# Shaping a nanobody against ribonuclease VapC

The target is ribonuclease VapC from Chloroflexota: MNTCIVDTSFLVSLMNSGERHHAQCRKVAEEFSGRLLLPVTVLPEVAYLLDVRFGHAVMQAFVDAIGDHAWEIVQLEESDLARCADILAQYADNDLDFVDATIIAMAERLNVATVLTLDRRHFQVIRPLHTHHFTLLPA

The starting nanobody is: QVQLVESGGGLVQAGGSLRLSCAASGFTSSNYWTYWYRQAPGKEREWVAAIILGDALIEYADSVKGRFTISRDNAKNTVYLQMNSLKPEDTAVYYCYVLSKGNYWGQGTQVTVSA

Here is the predicted structure of the unmutated complex.
Amino acid sequence: MNTCIVDTSFLVSLMNSGERHHAQCRKVAEEFSGRLLLPVTVLPEVAYLLDVRFGHAVMQAFVDAIGDHAWEIVQLEESDLARCADILAQYADNDLDFVDATIIAMAERLNVATVLTLDRRHFQVIRPLHTHHFTLLPA
Amino acid sequence: QVQLVESGGGLVQAGGSLRLSCAASGFTSSNYWTYWYRQAPGKEREWVAAIILGDALIEYADSVKGRFTISRDNAKNTVYLQMNSLKPEDTAVYYCYVLSKGNYWGQGTQVTVSA
């Protein structure tokens, strides 16, 4: 059973049929067999975007789903933060933000090689510690 | 074990109606995302409708807007697809797909619309 880690861009596009890449994200989700992991650090970004784009009631429904365990949430460990500092220093010229760094660190700790993202530029140059490259979907 | 059972398919004349059901069991949350897909012979599976975040987001493929309605009954843990004004091009196997912590497919139910 494969495991993947989902970022903000993928999840929001999967929820909104008006997004340019919605159909691509939907196909990835329907074809994927395995666990979909949602990093806890992605939650504030998704909640903000749902509130802005669909309104407060949709954002509330998303939070209800998280509290009802609809998703498998990956918690942030202190060791992830130490690793994030190293990642941000190593890739200082790549415009990685904190959430990107936490996804990389969590993926390394959990031995997850597949990232579901529309931000290919951010992840394609990364050389994580546990594999030569991330597998990025949609392609 | 997680199980999805589709029902309500059948043979119907063009212009008629059918209601498909997707009964879910084995989930720990009622907030799972439910999609209907369909696959006609020789064609790729295509998305038809979605009901996610409870019923806070409901979306339809352009080809079925105004004719199909997706809904859910949380007490019965069942999602429905009401299909009205059916056309021969709606003929397909209809699949229920659930996304939660993992992804789950039903076995499919055949819908056949005769001219």

The site is largely helical. It offers hydrophobic target residues, including L11, L14, M15, F54, V58, F62 and W71, alongside charged R26, E30 and D68 and accessible loop backbone. The binder meets it with all three CDR loops and some framework. Numbering is sequential along each chain rather than by an antibody scheme.

All structures and outcomes here are computed, and only experiments could confirm them. Each candidate is made from the best design so far, the incumbent, and compared with it.

## I52->M

Problem: What happens when a branched isoleucine in CDR2 becomes a flexible methionine?

Solution: The candidate is predicted to bind better and becomes the incumbent. Both side chains rest against target M15, but binder L57 now reaches it too, while binder E59 loses a hydrogen bond to the backbone of target S17. Methionine's flexibility may let this hydrophobic cluster settle more snugly.

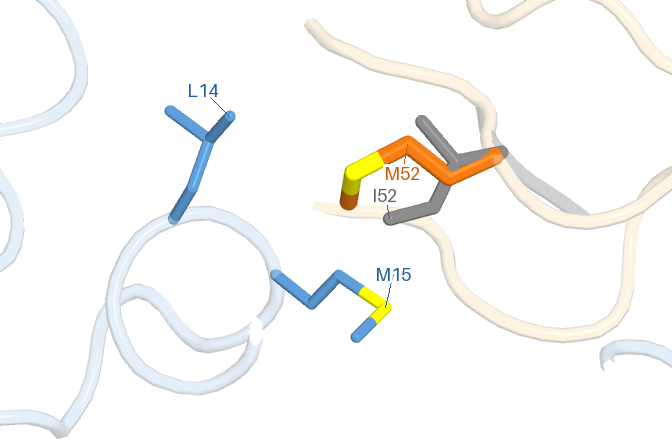
I52->M, with the old side chain in gray, the new one in orange, and target L14 and M15 in blue. Here and below, any dashes link polar atoms that lie close in one sampled model; the text goes by what most predictions agree on, which may be fewer bonds.

## L53->N and S100->P

Problem: How does an amide in CDR2 fare alongside a proline in CDR3?

Solution: The pair is predicted to be strongly deleterious. In the incumbent, L53 touches target A61 and F62, and S100 hydrogen-bonds to the backbone of target A70. The candidate cannot be placed reliably, so lost hydrophobic packing and a constrained loop are only possible causes.

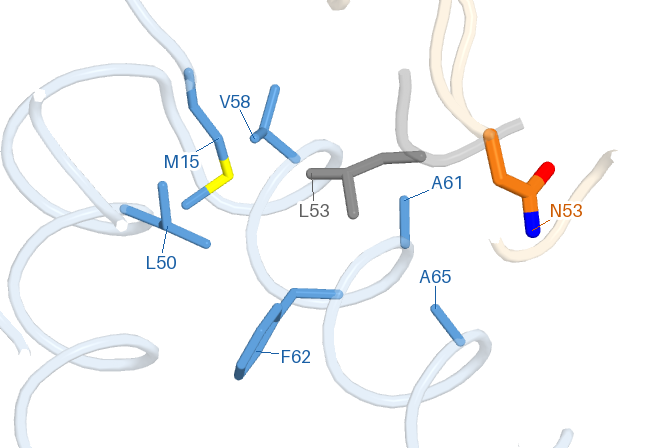
L53->N, laid onto the incumbent's pose, with target M15, L50, V58, A61, F62 and A65.

## K101->R

Problem: Does it matter which positive side chain occupies this CDR3 position?

Solution: The mutation is predicted to be neutral, so lysine stays. Arginine keeps the contacts with target L36, W71 and E72 and adds hydrogen bonds to the backbone of target H69, A70 and W71. The contacts do not explain why these additions bring no advantage.

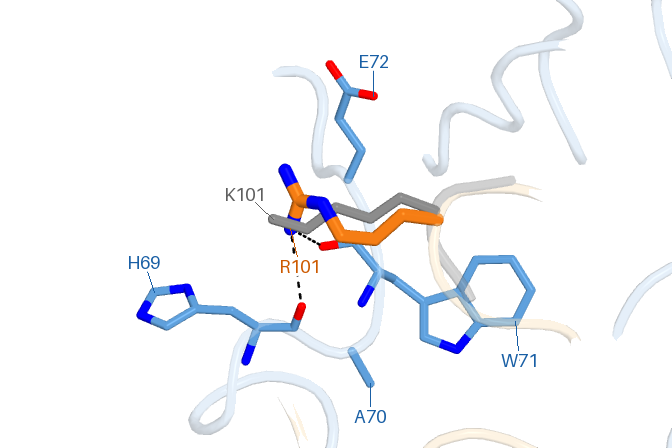
K101->R beside target H69, A70, W71 and E72.

## Y35->E and S100->K

Problem: What follows from a negative charge in CDR1 and a positive one in CDR3?

Solution: The candidate is far inferior by the score and has no dependable pose. Binder Y35 lies against target R26, so glutamate might seem a natural partner, but it removes the ring's packing surface. Lysine also replaces the serine that bonds to target A70. Either change could be responsible.

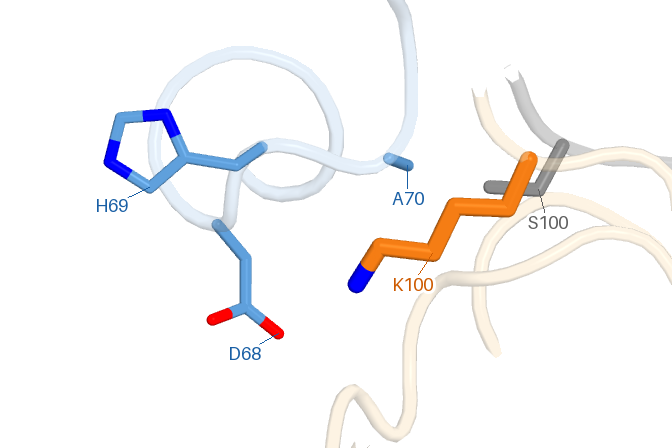
S100->K near target D68, H69 and A70.

## S29->H

Problem: What if a small CDR1 serine becomes histidine?

Solution: Predicted binding is about the same, and serine is retained. Histidine still touches target D68 and A70 but gives up serine's hydrogen bonds to D68. Meanwhile binder K101 gains a bond to the backbone of target H69, which may compensate.

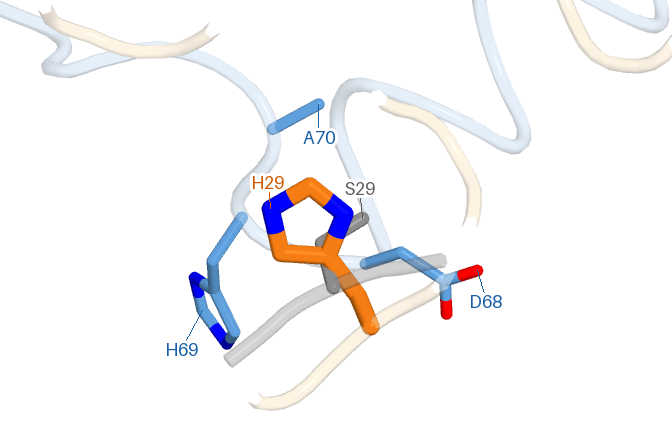
S29->H with target D68, H69 and A70.

## S29->L and N31->K

Problem: How does CDR1 respond to leucine and lysine together?

Solution: These mutations are predicted to impair binding severely. The original serine and asparagine both hydrogen-bond to target D68, and no trustworthy placement emerges for their replacements. Lysine could attract an aspartate, but its length may not suit the spacing, and leucine's side chain cannot hydrogen-bond.

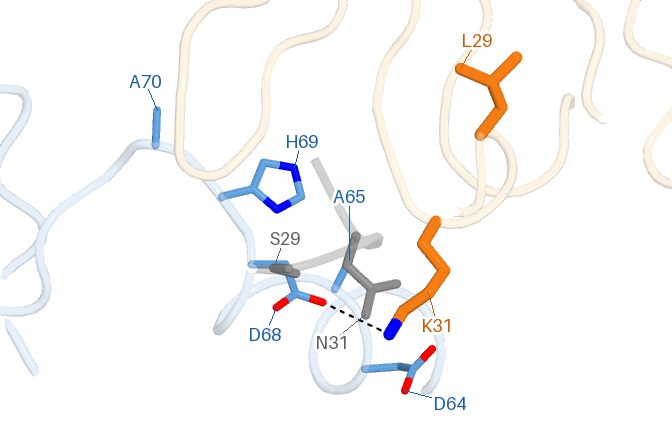
S29->L and N31->K with target D64, A65, D68, H69 and A70.

## N31->Y and L57->Y

Problem: What do tyrosines bring to CDR1 and CDR2?

Solution: The combination is computed to be highly unfavorable. In the incumbent, N31 meets target A65 and D68, while L57 sits against target M15 and F54. One or both rings may be too bulky, though the new pose is too uncertain to show this.

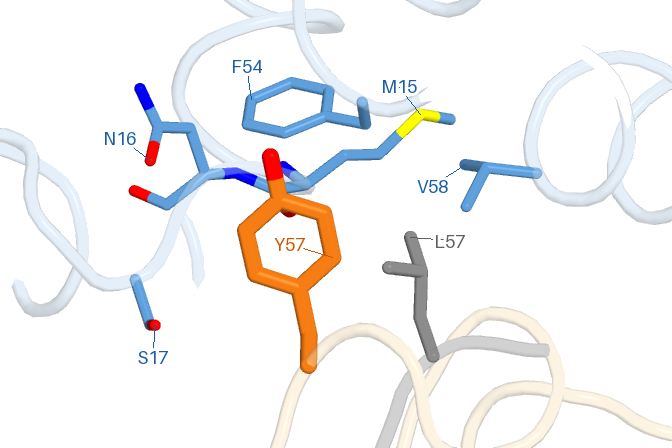
L57->Y near target M15, N16, S17, F54 and V58.

## L57->I and S100->G

Problem: What comes of moving a branch point in CDR2 and removing a side chain in CDR3?

Solution: The pair is predicted to improve binding, and both mutations join M52 in the incumbent. I57 keeps target M15 and F54 and adds V58. G100 loses serine's hydrogen bond and only grazes target A70 and W71. Nearby, binder K101 loses its backbone bond to target L36, and binder N103 gains a bond to the backbone of target G34. Fuller packing, a readjusted loop or both could account for the gain.

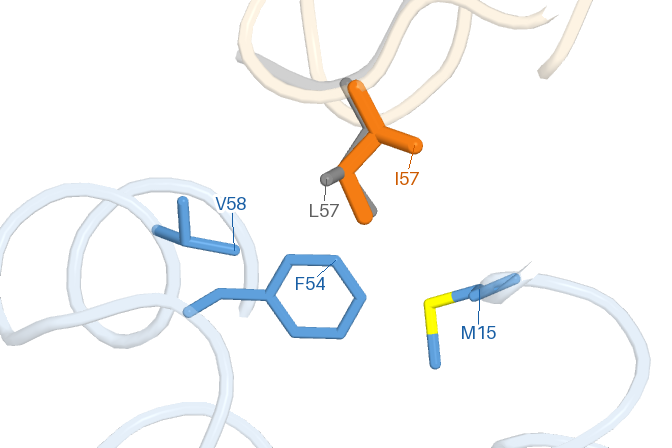
L57->I beside target M15, F54 and V58.

## W33->D and L53->Q

Problem: How do polar replacements fare at these CDR1 and CDR2 positions?

Solution: The candidate is predicted to bind far worse, with no convincing docked arrangement. Binder W33 ordinarily covers target L11, L14, M15 and W71, and binder L53 meets target M15 and F62. Burying a charge or an amide on this oily surface probably costs favorable interactions with water and returns little.

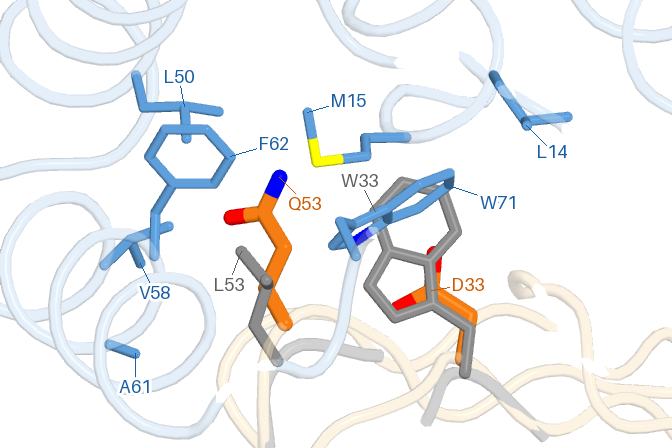
W33->D and L53->Q, laid onto the incumbent's pose, with target L14, M15, L50, V58, A61, F62 and W71.

## L53->Y and G100->W

Problem: What happens with large aromatic rings in CDR2 and CDR3?

Solution: By the score, this candidate is greatly inferior. Tyrosine replaces a leucine nestled against target M15 and F62, and tryptophan replaces a glycine skimming target A70 and W71. Crowding is plausible at either spot, but there is no reliable pose to check.

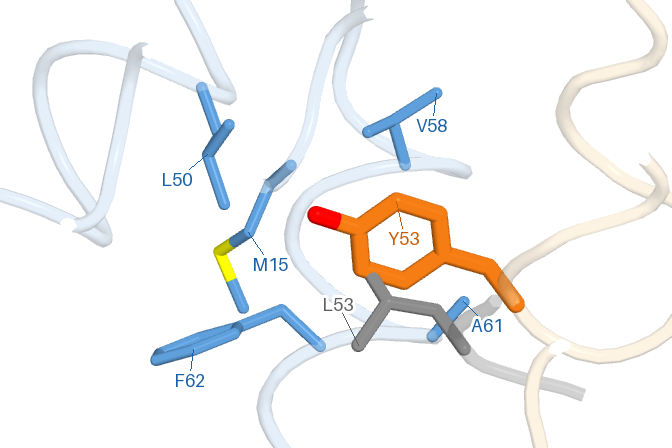
L53->Y with target M15, L50, V58, A61 and F62.

## L53->V and G100->S

Problem: What if the CDR2 leucine shortens to valine while serine returns to CDR3?

Solution: The pair is computed to be strongly unfavorable. V53 keeps target F62 but trades M15 for A61, and S100 restores its bond to the backbone of target A70. Since earlier incumbents carry that serine, valine's shorter reach is a reasonable suspect, although neither mutation is tested alone.

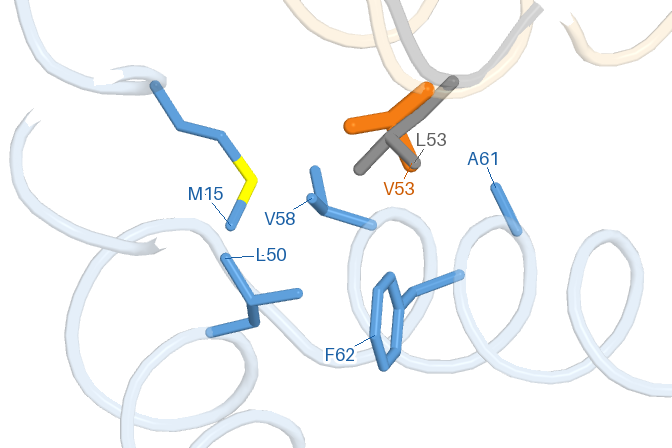
L53->V among target M15, L50, V58, A61 and F62.

## S29->N and L53->M

Problem: How do conservative exchanges in CDR1 and CDR2 combine?

Solution: They are predicted to be highly deleterious. N29 bonds to the backbone of target D68 instead of its side chain. M53 touches target M15 and F62 and adds A61, yet binder I57 loses target M15. The longer side chain may disturb its neighbors, but its share of the loss is unresolved.

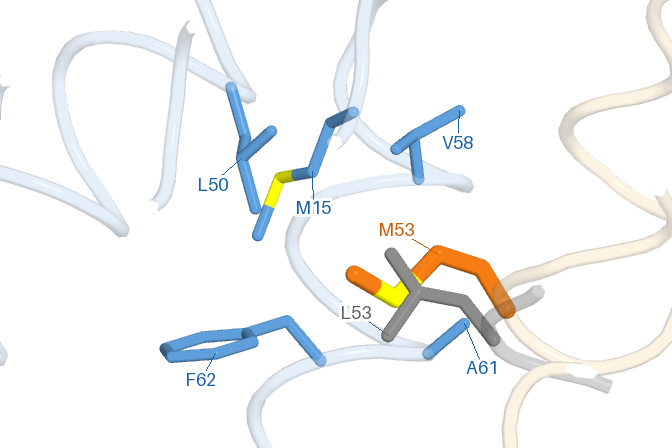
L53->M near target M15, L50, V58, A61 and F62.

## N31->F

Problem: What does phenylalanine do in place of this CDR1 asparagine?

Solution: The mutation is predicted to impair binding. Asparagine touches target A65 and hydrogen-bonds to target D68, whereas phenylalanine finds no lasting partner. Binder Y32 picks up contacts with target A65, D68 and A70, apparently without making up the loss. This single mutation suggests that the short polar side chain matters.

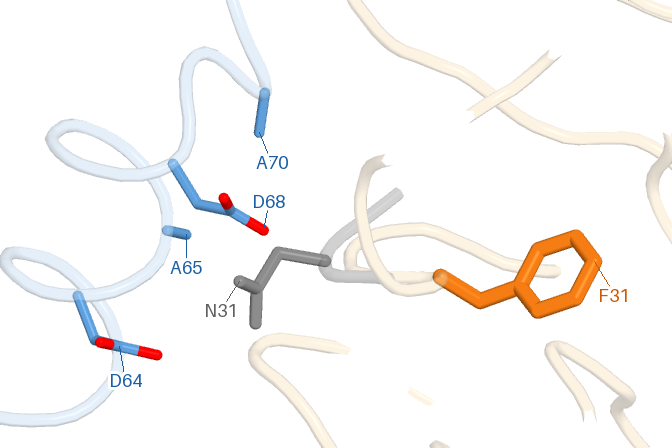
N31->F with target D64, A65, D68 and A70.

## M52->I and Y97->K

Problem: What results when isoleucine returns to CDR2 and a CDR3 tyrosine becomes lysine?

Solution: The candidate is predicted to bind worse. I52 still touches target M15. K97 preserves the bond to the backbone of target A29 but loses the ring's packing against A29 and E30, and forms no salt bridge. Undoing the earlier methionine gain probably contributes, leaving lysine's own effect uncertain.

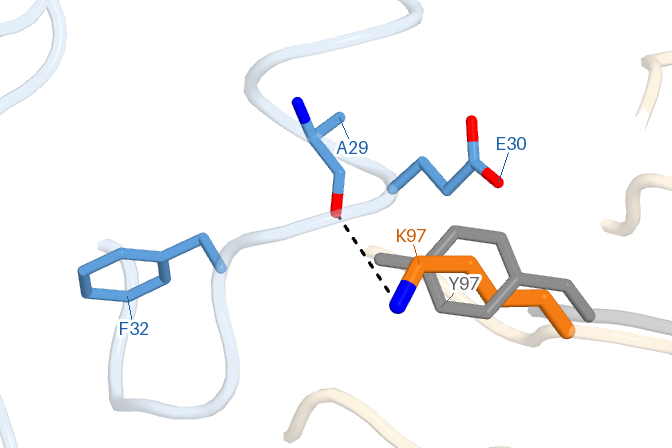
Y97->K beside target A29, E30 and F32.

## Y32->F and W33->F

Problem: What if neighboring CDR1 aromatics both become phenylalanine?

Solution: The pair is predicted to be beneficial, and both mutations are kept. Binder F32 settles against target A70, which tyrosine only brushes. Binder F33 retains tryptophan's contacts with target L11, L14, M15 and W71. Smaller rings without polar groups may suit this nonpolar surface, though the credit cannot be divided.

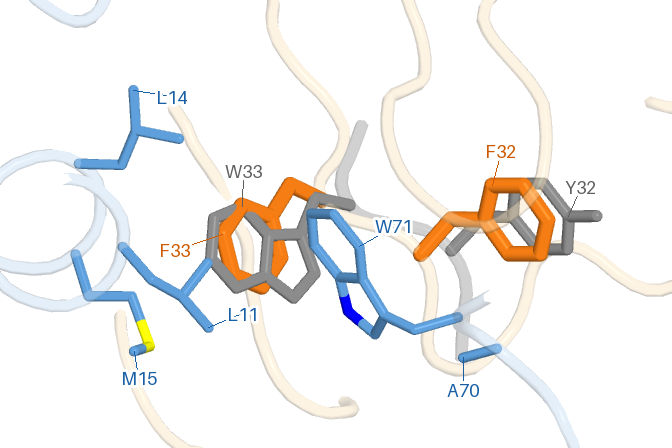
Y32->F and W33->F with target L11, L14, M15, A70 and W71.

## What this target wants

That candidate is the best overall. It carries Y32->F, W33->F, I52->M, L57->I and S100->G, has a confidently modelled interface, and is predicted to bind far better than the start.

Its sequence is: QVQLVESGGGLVQAGGSLRLSCAASGFTSSNFFTYWYRQAPGKEREWVAAIMLGDAIIEYADSVKGRFTISRDNAKNTVYLQMNSLKPEDTAVYYCYVLGKGNYWGQGTQVTVSA

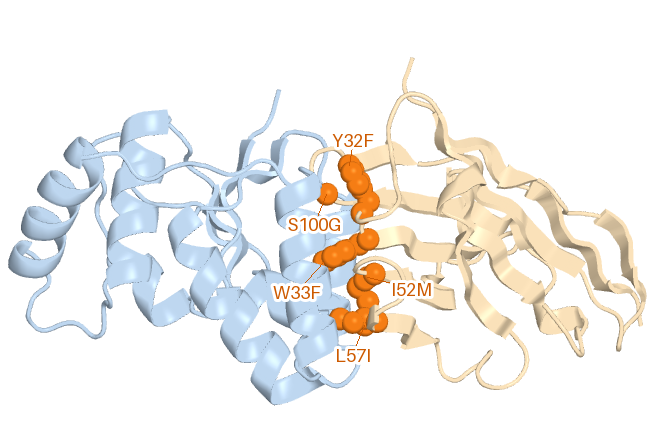
The final complex, with the target pale blue, the binder pale orange, and side chains that differ from the start as orange spheres.

The predictions favor a closely fitted hydrophobic core around target M15, built from binder F33, M52, L53 and I57, with binder F32 against target A70. Shape seems to matter as well as oiliness: every candidate replacing L53 fares far worse, although each carries a second mutation.

Around that core, they favor a short polar residue, binder N31, facing target D68. Binder position 100 does best as glycine or serine, and position 101 accepts lysine or arginine. The binder's aromatic Y35, Y37, W47, Y97 and W105 cover target R26 and E30, though none is tested alone.

The predictions argue against polar or charged residues in the core, bulky ones at binder positions 31 and 100, and trading aromatic packing for a seemingly complementary charge. Most of these cautions rest on paired mutations.